The target was prefoldin subunit 4 from Agaricomycotina, possibly just one domain of it.

Target sequence: MSLLPPEEEGDGVEVAWEDQQRINTFSKLNNRLSDIQDLLKAKNEEKEYYDDLSTELELADEDDPQPVMYKIGEAFFYLPLRDARRQLKGDLKKYEKEIEGLESKAEECEKGMKELKVLLYAKFGKQINLETTS

Starting nanobody (VHH), numbered sequentially rather than by an antibody scheme: DVQLVESGGGLVQPGGSLRLSCAASGDIRSFIVMGWYRQAPGKQRELVATIYYNGRRYYADSVKGRFTISRDNAKNTVYLQMNSLRPEDTAVYYCNALRFESPDDLSLYWGQGTLVTVSS

The two are predicted to dock like this:
Amino acid sequence: MSLLPPEEEGDGVEVAWEDQQRINTFSKLNNRLSDIQDLLKAKNEEKEYYDDLSTELELADEDDPQPVMYKIGEAFFYLPLRDARRQLKGDLKKYEKEIEGLESKAEECEKGMKELKVLLYAKFGKQINLETTS
Amino acid sequence: DVQLVESGGGLVQPGGSLRLSCAASGDIRSFIVMGWYRQAPGKQRELVATIYYNGRRYYADSVKGRFTISRDNAKNTVYLQMNSLRPEDTAVYYCNALRFESPDDLSLYWGQGTLVTVSS
């Protein structure tokens, strides 16, 4: 309880409808970005297996090729070296495309959030400064 | 670190009432705004109600007159009183809070969610 108006309210900044809309949009973008980042993490982890296999297959002995244990879905199969290389090229390309799409969507969310941050700081920035002194 | 913990969800009949609580690990007056959002299965998270540092409150049109947001600064807790509940209010309800940690860091904190089911 304060006997004087608290300084953390600043100049009596009034919350307008536009402020509520910006905060709601920021919250929606934040949630969407979080979902995209979870998907990106999962896709990059899945792709890691195939990236490692690509490095291994570049070093494989073509004069005495051994069957390659290759992941399809949740199961593993032995494929001839030539077939494994062909399948791998296709799978890596598919992962790269999916990851690029998710990254583009995340960038859109981040841009929107940065724009909203600037507007919200201009409106409420005094409250931050008062908070650090309270 | 800011932590938000929701409670008070449950199963209730249409026309019933529930009160949700969101306990914060710090002074809730330090936030620009705290609020409640909800997410039904397969749908996007949507605004329900907000309460600002200066006491200003906003409500989604779908809950006006039925829901009331309030706070207890001494307990660092925000409440959502939900009356006249309808089946379409069924969702996971999330508390959030928004604060500038620095001029370049606008941080949004979310709780874990509490399930509200309105069904006969």

All structures and effects on binding described here were computed, and none was measured.

The first variant combined Y53H in the binder's CDR2 with R99S in CDR3, and it ranked worse than its parent, the starting design. Y53 had hydrogen-bonded to the backbone of target V13 and rested against target F124 and Q127, whereas R99 had no lasting contact. The variant could not be placed reliably on the target. A smaller, more polar histidine may have covered F124 less well, but an indirect effect of R99S could not be excluded.

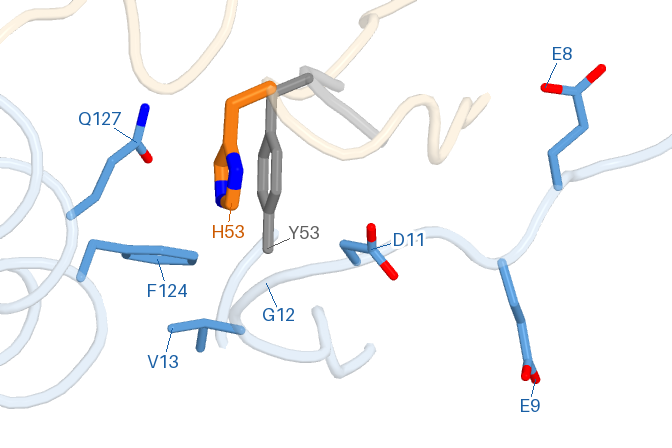
Y53H is shown with the old side chain in gray, the new one in orange and target residues, including V13, F124 and Q127, in blue. Throughout, dashed lines are the polar contacts of just the one model drawn; the text counts only contacts that most of the models share.

T50L, in CDR2, was predicted to be severely damaging. The parent's threonine had both touched target Q20 and hydrogen-bonded to it, and with leucine no dependable binding mode emerged. Leucine is larger and has no hydroxyl, so it probably crowded the glutamine while depriving it of a polar partner.

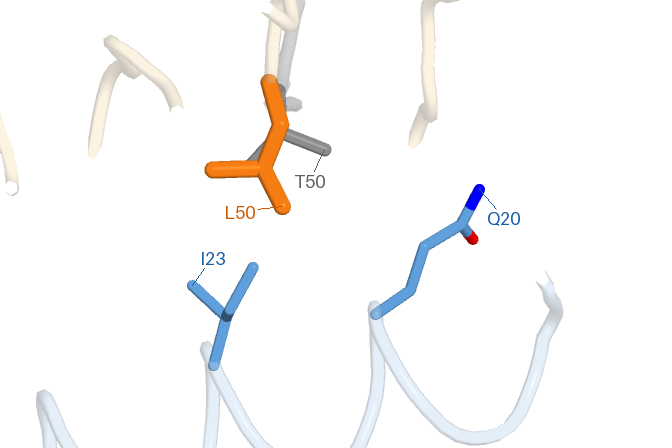
Position 50 of the binder, changed by T50L, is seen beside target Q20 and I23.

With Y52S, also in CDR2, computed binding went down. Y52 had lain against target V15, Q20 and I23 and formed a hydrogen bond with Q20. The serine variant's position on the target was uncertain. Serine keeps a hydroxyl, but presumably lacked the reach and surface area that let tyrosine span a loop and a helix of the target.

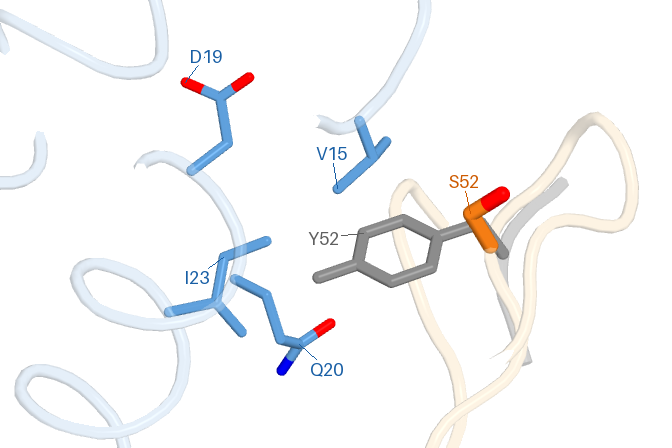
The Y52S substitution appears with target V15, D19, Q20 and I23.

Y53F in CDR2, paired with L106I in CDR3, came out ahead in the prediction and became the parent. F53 gave up the hydrogen bond to target V13 but stayed against F124 and Q127, which suggested that the ring mattered more than the hydroxyl. I106 met target F26 and K117, as leucine had.

Elsewhere, binder Y37 and N96 gained hydrogen bonds to target N24 and S27, respectively. Binder L98 lost touch with target I23, and binder F100 and D104 lost their contacts with target K117. The gain could not be assigned to either substitution alone.

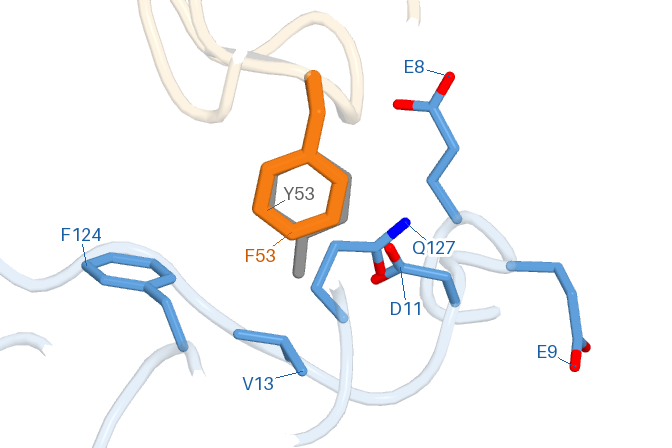
Y53F is drawn among target residues that include V13, F124 and Q127.

The CDR2 pair Y52R and F53N made the nanobody much less likely to bind, by the model. It removed the ring that met target V15, Q20 and I23 along with the one that met F124 and Q127, and no credible complex was found. A charged arginine and a small amide were probably poor replacements on these partly hydrophobic surfaces.

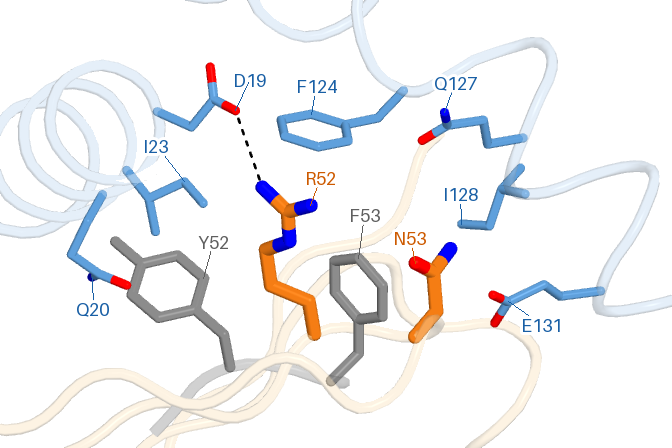
Y52R and F53N are shown near target Q20, I23, F124 and Q127.

Another variant at the same positions, Y52L with F53Y, ranked far worse than the parent. It too lacked a trustworthy placement. Tyrosine at 53 had already formed an interface with target F124 and Q127 in the starting design, so suspicion fell mainly on L52, which could not hydrogen-bond to target Q20.

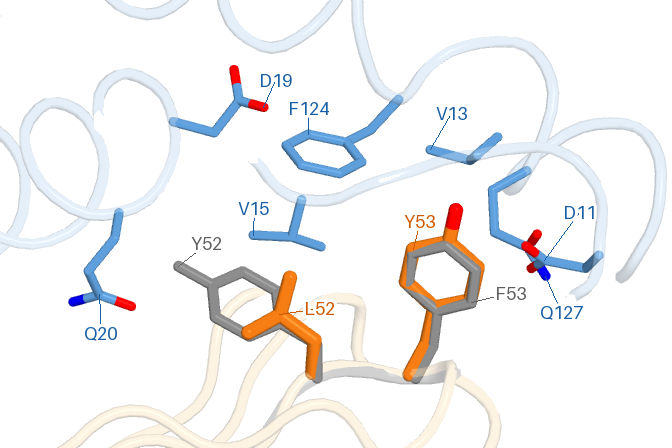
The Y52L and F53Y variant is laid onto the earlier design's pose, with target V15, Q20, F124 and Q127 nearby.

I32L in CDR1, together with the reversion I106L in CDR3, came out behind in the prediction. I32 had touched target F124, and L32 also reached I23 and I128, while L106 kept target F26 and K117. However, the whole nanobody shifted. Its F53 picked up target I128 and E131, but framework residues R45, L47 and W110 lost their contacts with target N31, N24 and S27, respectively. The new contacts apparently did not make up for those lost along the framework.

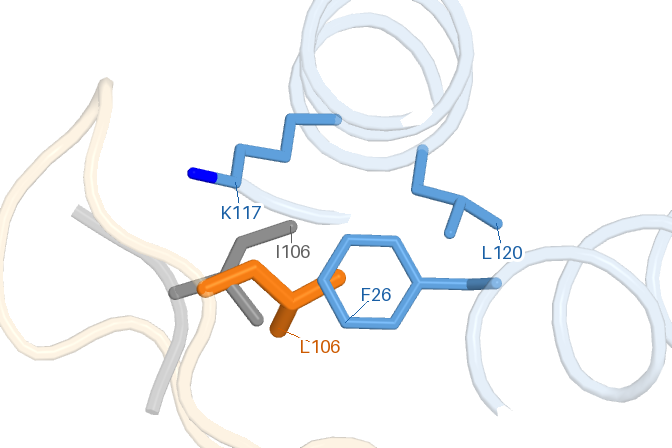
I106L is pictured with target F26, K117 and L120.

Computed binding fell sharply with N54W in CDR2 plus F100T in CDR3. In the parent, N54 had hydrogen-bonded to the backbone of target V13, and F100 had nestled against target L120, Y121 and I128. The variant found no convincing position. Tryptophan may have been too bulky beside the target loop, and threonine offered less hydrophobic surface, but the two effects could not be separated.

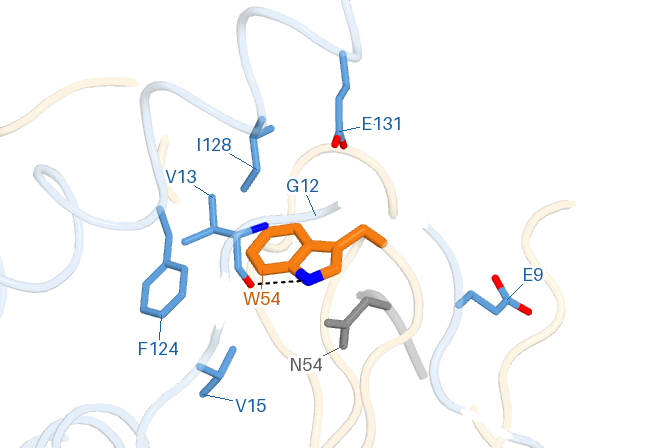
The N54W substitution is viewed with target residues including G12, V13, V15 and F124.

Y52L on its own was predicted to be highly damaging. Without the tyrosine's contacts to target V15, Q20 and I23, the complex could not be modelled with confidence. This substitution was therefore enough to account for the earlier result with Y52L and F53Y. Neither serine's hydroxyl nor leucine's hydrophobic bulk had substituted for tyrosine, suggesting that the site needed a broad ring, probably with its polar tip.

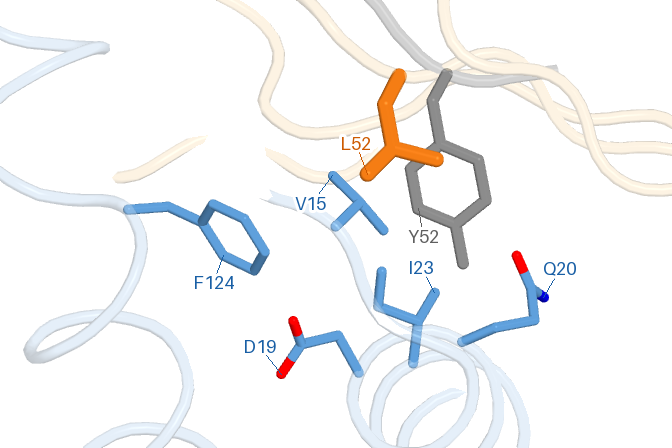
Y52L is shown alongside target V15, Q20, I23 and F124.

The single CDR2 substitution R56Q was predicted to be advantageous, and it was carried forward. Arginine had simply leaned on target V15. Glutamine kept that contact and added a hydrogen bond to the V15 backbone. Loops often leave backbone groups exposed, and the shorter, neutral amide seemed well placed to pair with one.

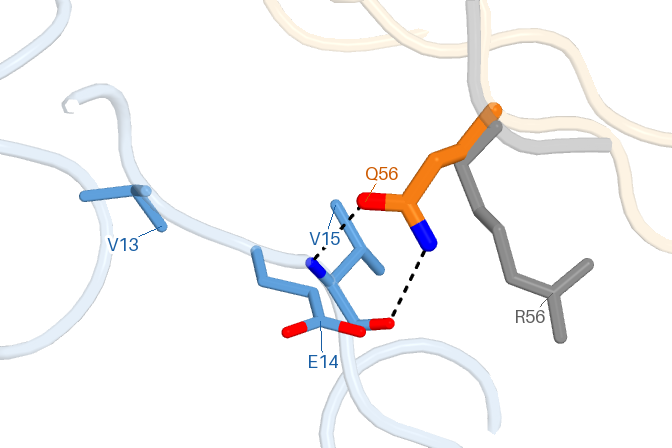
R56Q is drawn next to target V13, E14 and V15.

A variant carrying N54W and the CDR3 substitution I106Q came out far behind the new parent. N54 had bonded to the backbone of target V13, and I106 had sat against target F26 and K117, but the variant had no reliable binding mode. Glutamine put a polar group where the binder had covered an aromatic ring. Tryptophan at 54 had now featured in two large predicted losses, which cast doubt on it, although both involved a second substitution.

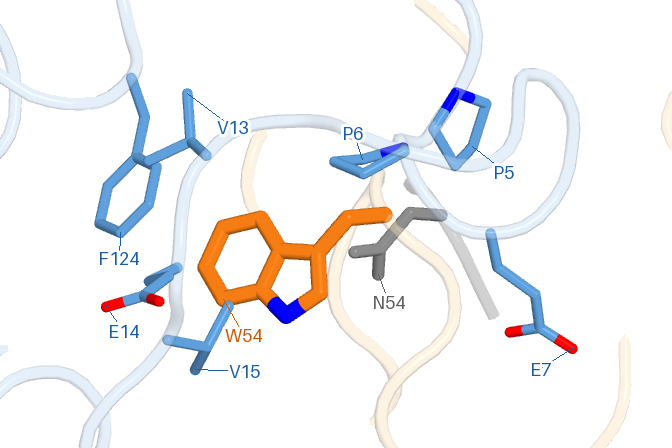
N54W appears with target residues including V13, E14, V15 and F124.

F53L in CDR2 with F100Q in CDR3 left the nanobody less likely to bind, by the model. F53 had touched target V13, F124 and Q127, whereas L53 met only Q127 and E131. Q100 kept target Y121 and I128 and added G125, but lost L120. Binder I106 also came away from target F26.

In return, binder N54 reached target G12, while binder D105 formed a salt bridge and I106 a backbone hydrogen bond with target K117. The lost hydrophobic coverage probably outweighed these mostly polar gains.

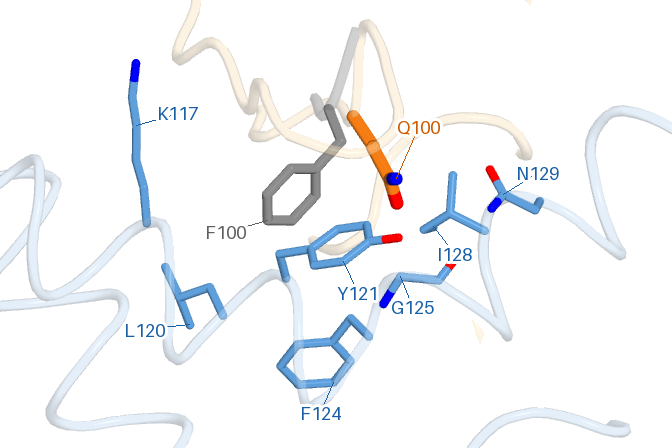
F100Q is seen among target L120, Y121, F124, G125 and I128.

Computed binding went up with the CDR3 pair P103F and L108V, which became the parent. P103 had rested on target Y121, yet the larger phenylalanine only grazed it. V108 retained target F26 and N30 but lost S27. These local contacts did not explain the improvement.

Further away, binder L98 traded target F26 for I23, binder F100 gained target F124, and the backbone of binder E101 hydrogen-bonded to target Y121. Binder Y37 lost its hydrogen bond to target S27. Replacing a rigid proline and shortening a side chain may have let CDR3 settle differently, though neither substitution was tested alone.

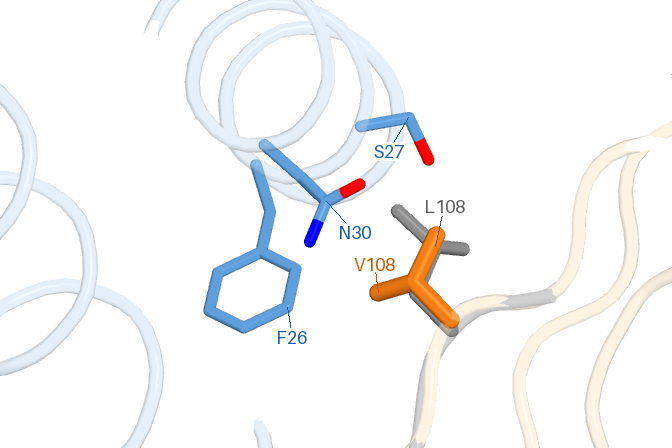
L108V is shown facing target F26, S27 and N30.

L98R and V108Q, both in CDR3, ranked far worse. L98 had contacted target I23, and V108 had contacted target F26 and N30. With the new side chains, the nanobody could not be positioned with any certainty. Burying a charge or an amide costs favorable interactions with water, and this largely nonpolar patch probably offered little in exchange.

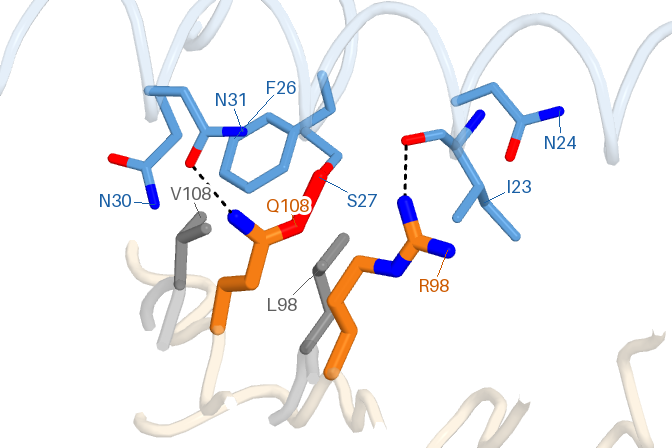
L98R and V108Q are drawn with target residues including I23, F26, S27 and N30.

The combination of N54S in CDR2 and F100D in CDR3 was predicted to be very damaging. The parent's N54 had bonded to the backbone of target V13, and its F100 had lain among target L120, Y121, F124 and I128. No well-defined complex was obtained. A negative charge in that hydrophobic cluster was a plausible cause, although the shorter serine might have contributed.

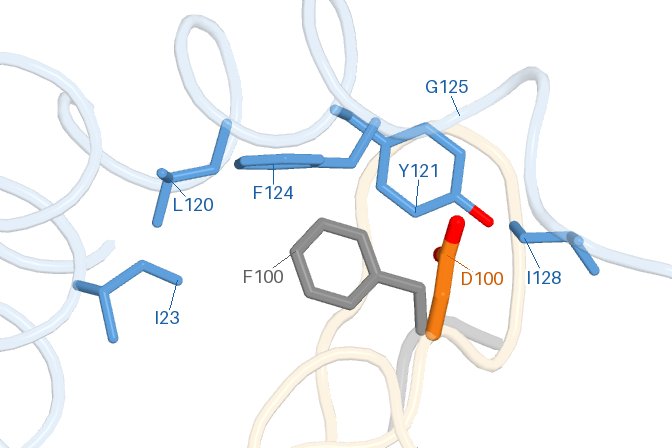
The variant containing F100D is laid onto the earlier design's pose, near target L120, Y121, F124 and I128.

I32L and I106L were then applied to the current parent, and the pair was predicted to be tolerated, ranking about the same. L32 kept target F124 but lost Q127, and L106 kept target F26 and K117 but lost L120. Binder F103 gained contact with target Y121, and the backbone of binder D104 bonded to target K117. Meanwhile, binder F53, F100 and E101 lost their links to target V13, F124 and Y121, respectively.

The parent was retained. The same pair had ranked worse in an earlier background, a reminder that a substitution's predicted effect can depend on the rest of the sequence.

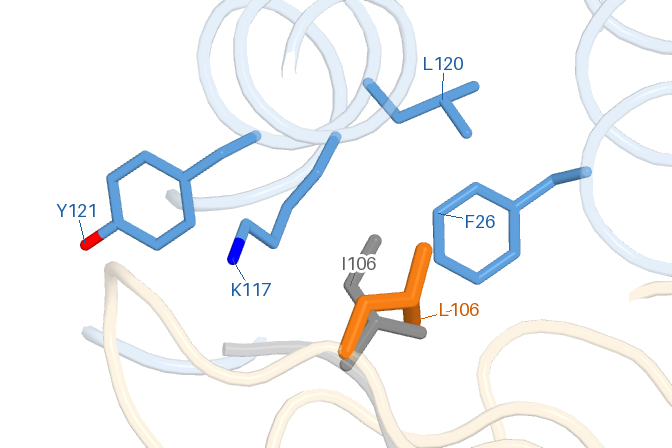
I106L is viewed beside target F26, K117, L120 and Y121.

N54T in CDR2 with F100A in CDR3 left computed binding essentially unchanged, and the parent again stayed. T54 lost the hydrogen bond to target V13 and only brushed V13 and V15. A100 kept just Y121 of the target residues that phenylalanine had covered, while binder L98 regained target F26. The contacts did not explain why so much could be given up. Evidently neither N54 nor F100 was indispensable in the model, so earlier losses at these positions may have reflected the side chains introduced or the accompanying substitutions.

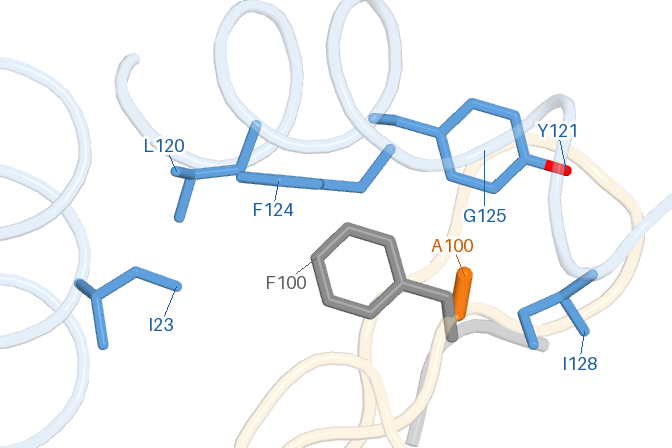
F100A is pictured with target residues including L120, Y121, F124 and I128.

The best design overall carried Y53F, R56Q, P103F, L106I and L108V. It ranked far better than the starting nanobody, although its predicted interface was only moderately confident.

Final sequence: DVQLVESGGGLVQPGGSLRLSCAASGDIRSFIVMGWYRQAPGKQRELVATIYFNGQRYYADSVKGRFTISRDNAKNTVYLQMNSLRPEDTAVYYCNALRFESFDDISVYWGQGTLVTVSS

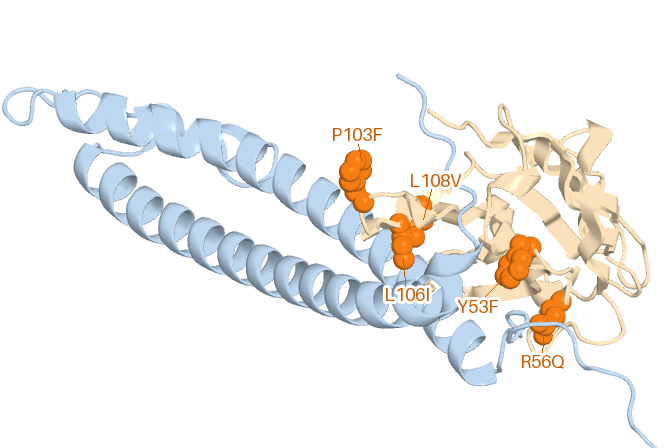
The whole final complex shows the target in pale blue, the binder in pale orange and the side chains that differ from the start as orange spheres.

The predictions favored a binder that met target Q20 with a small polar residue at 50 and a tyrosine at 52, whose ring also covered target V15 and I23. Single substitutions gave the clearest support for T50 and Y52, and for glutamine at 56, which reached the backbone of target V15. With less direct evidence, they favored phenylalanine at 53 against target F124 and Q127, and aliphatic side chains at 98, 106 and 108 over target I23 and F26. Binder Y37, R45, L47 and W110 completed the modelled interface along target N24, S27, N30 and N31.

Position 100, facing the hydrophobic cluster around target Y121, accepted phenylalanine or alanine, and position 54 accepted asparagine or threonine, with alanine and threonine tested only together. The predictions argued against leucine at 50 and against replacing Y52. More tentatively, since these changes came in pairs, they disfavored tryptophan at 54, loss of the phenyl ring at 53, and polar or charged side chains at 98, 100, 106 and 108.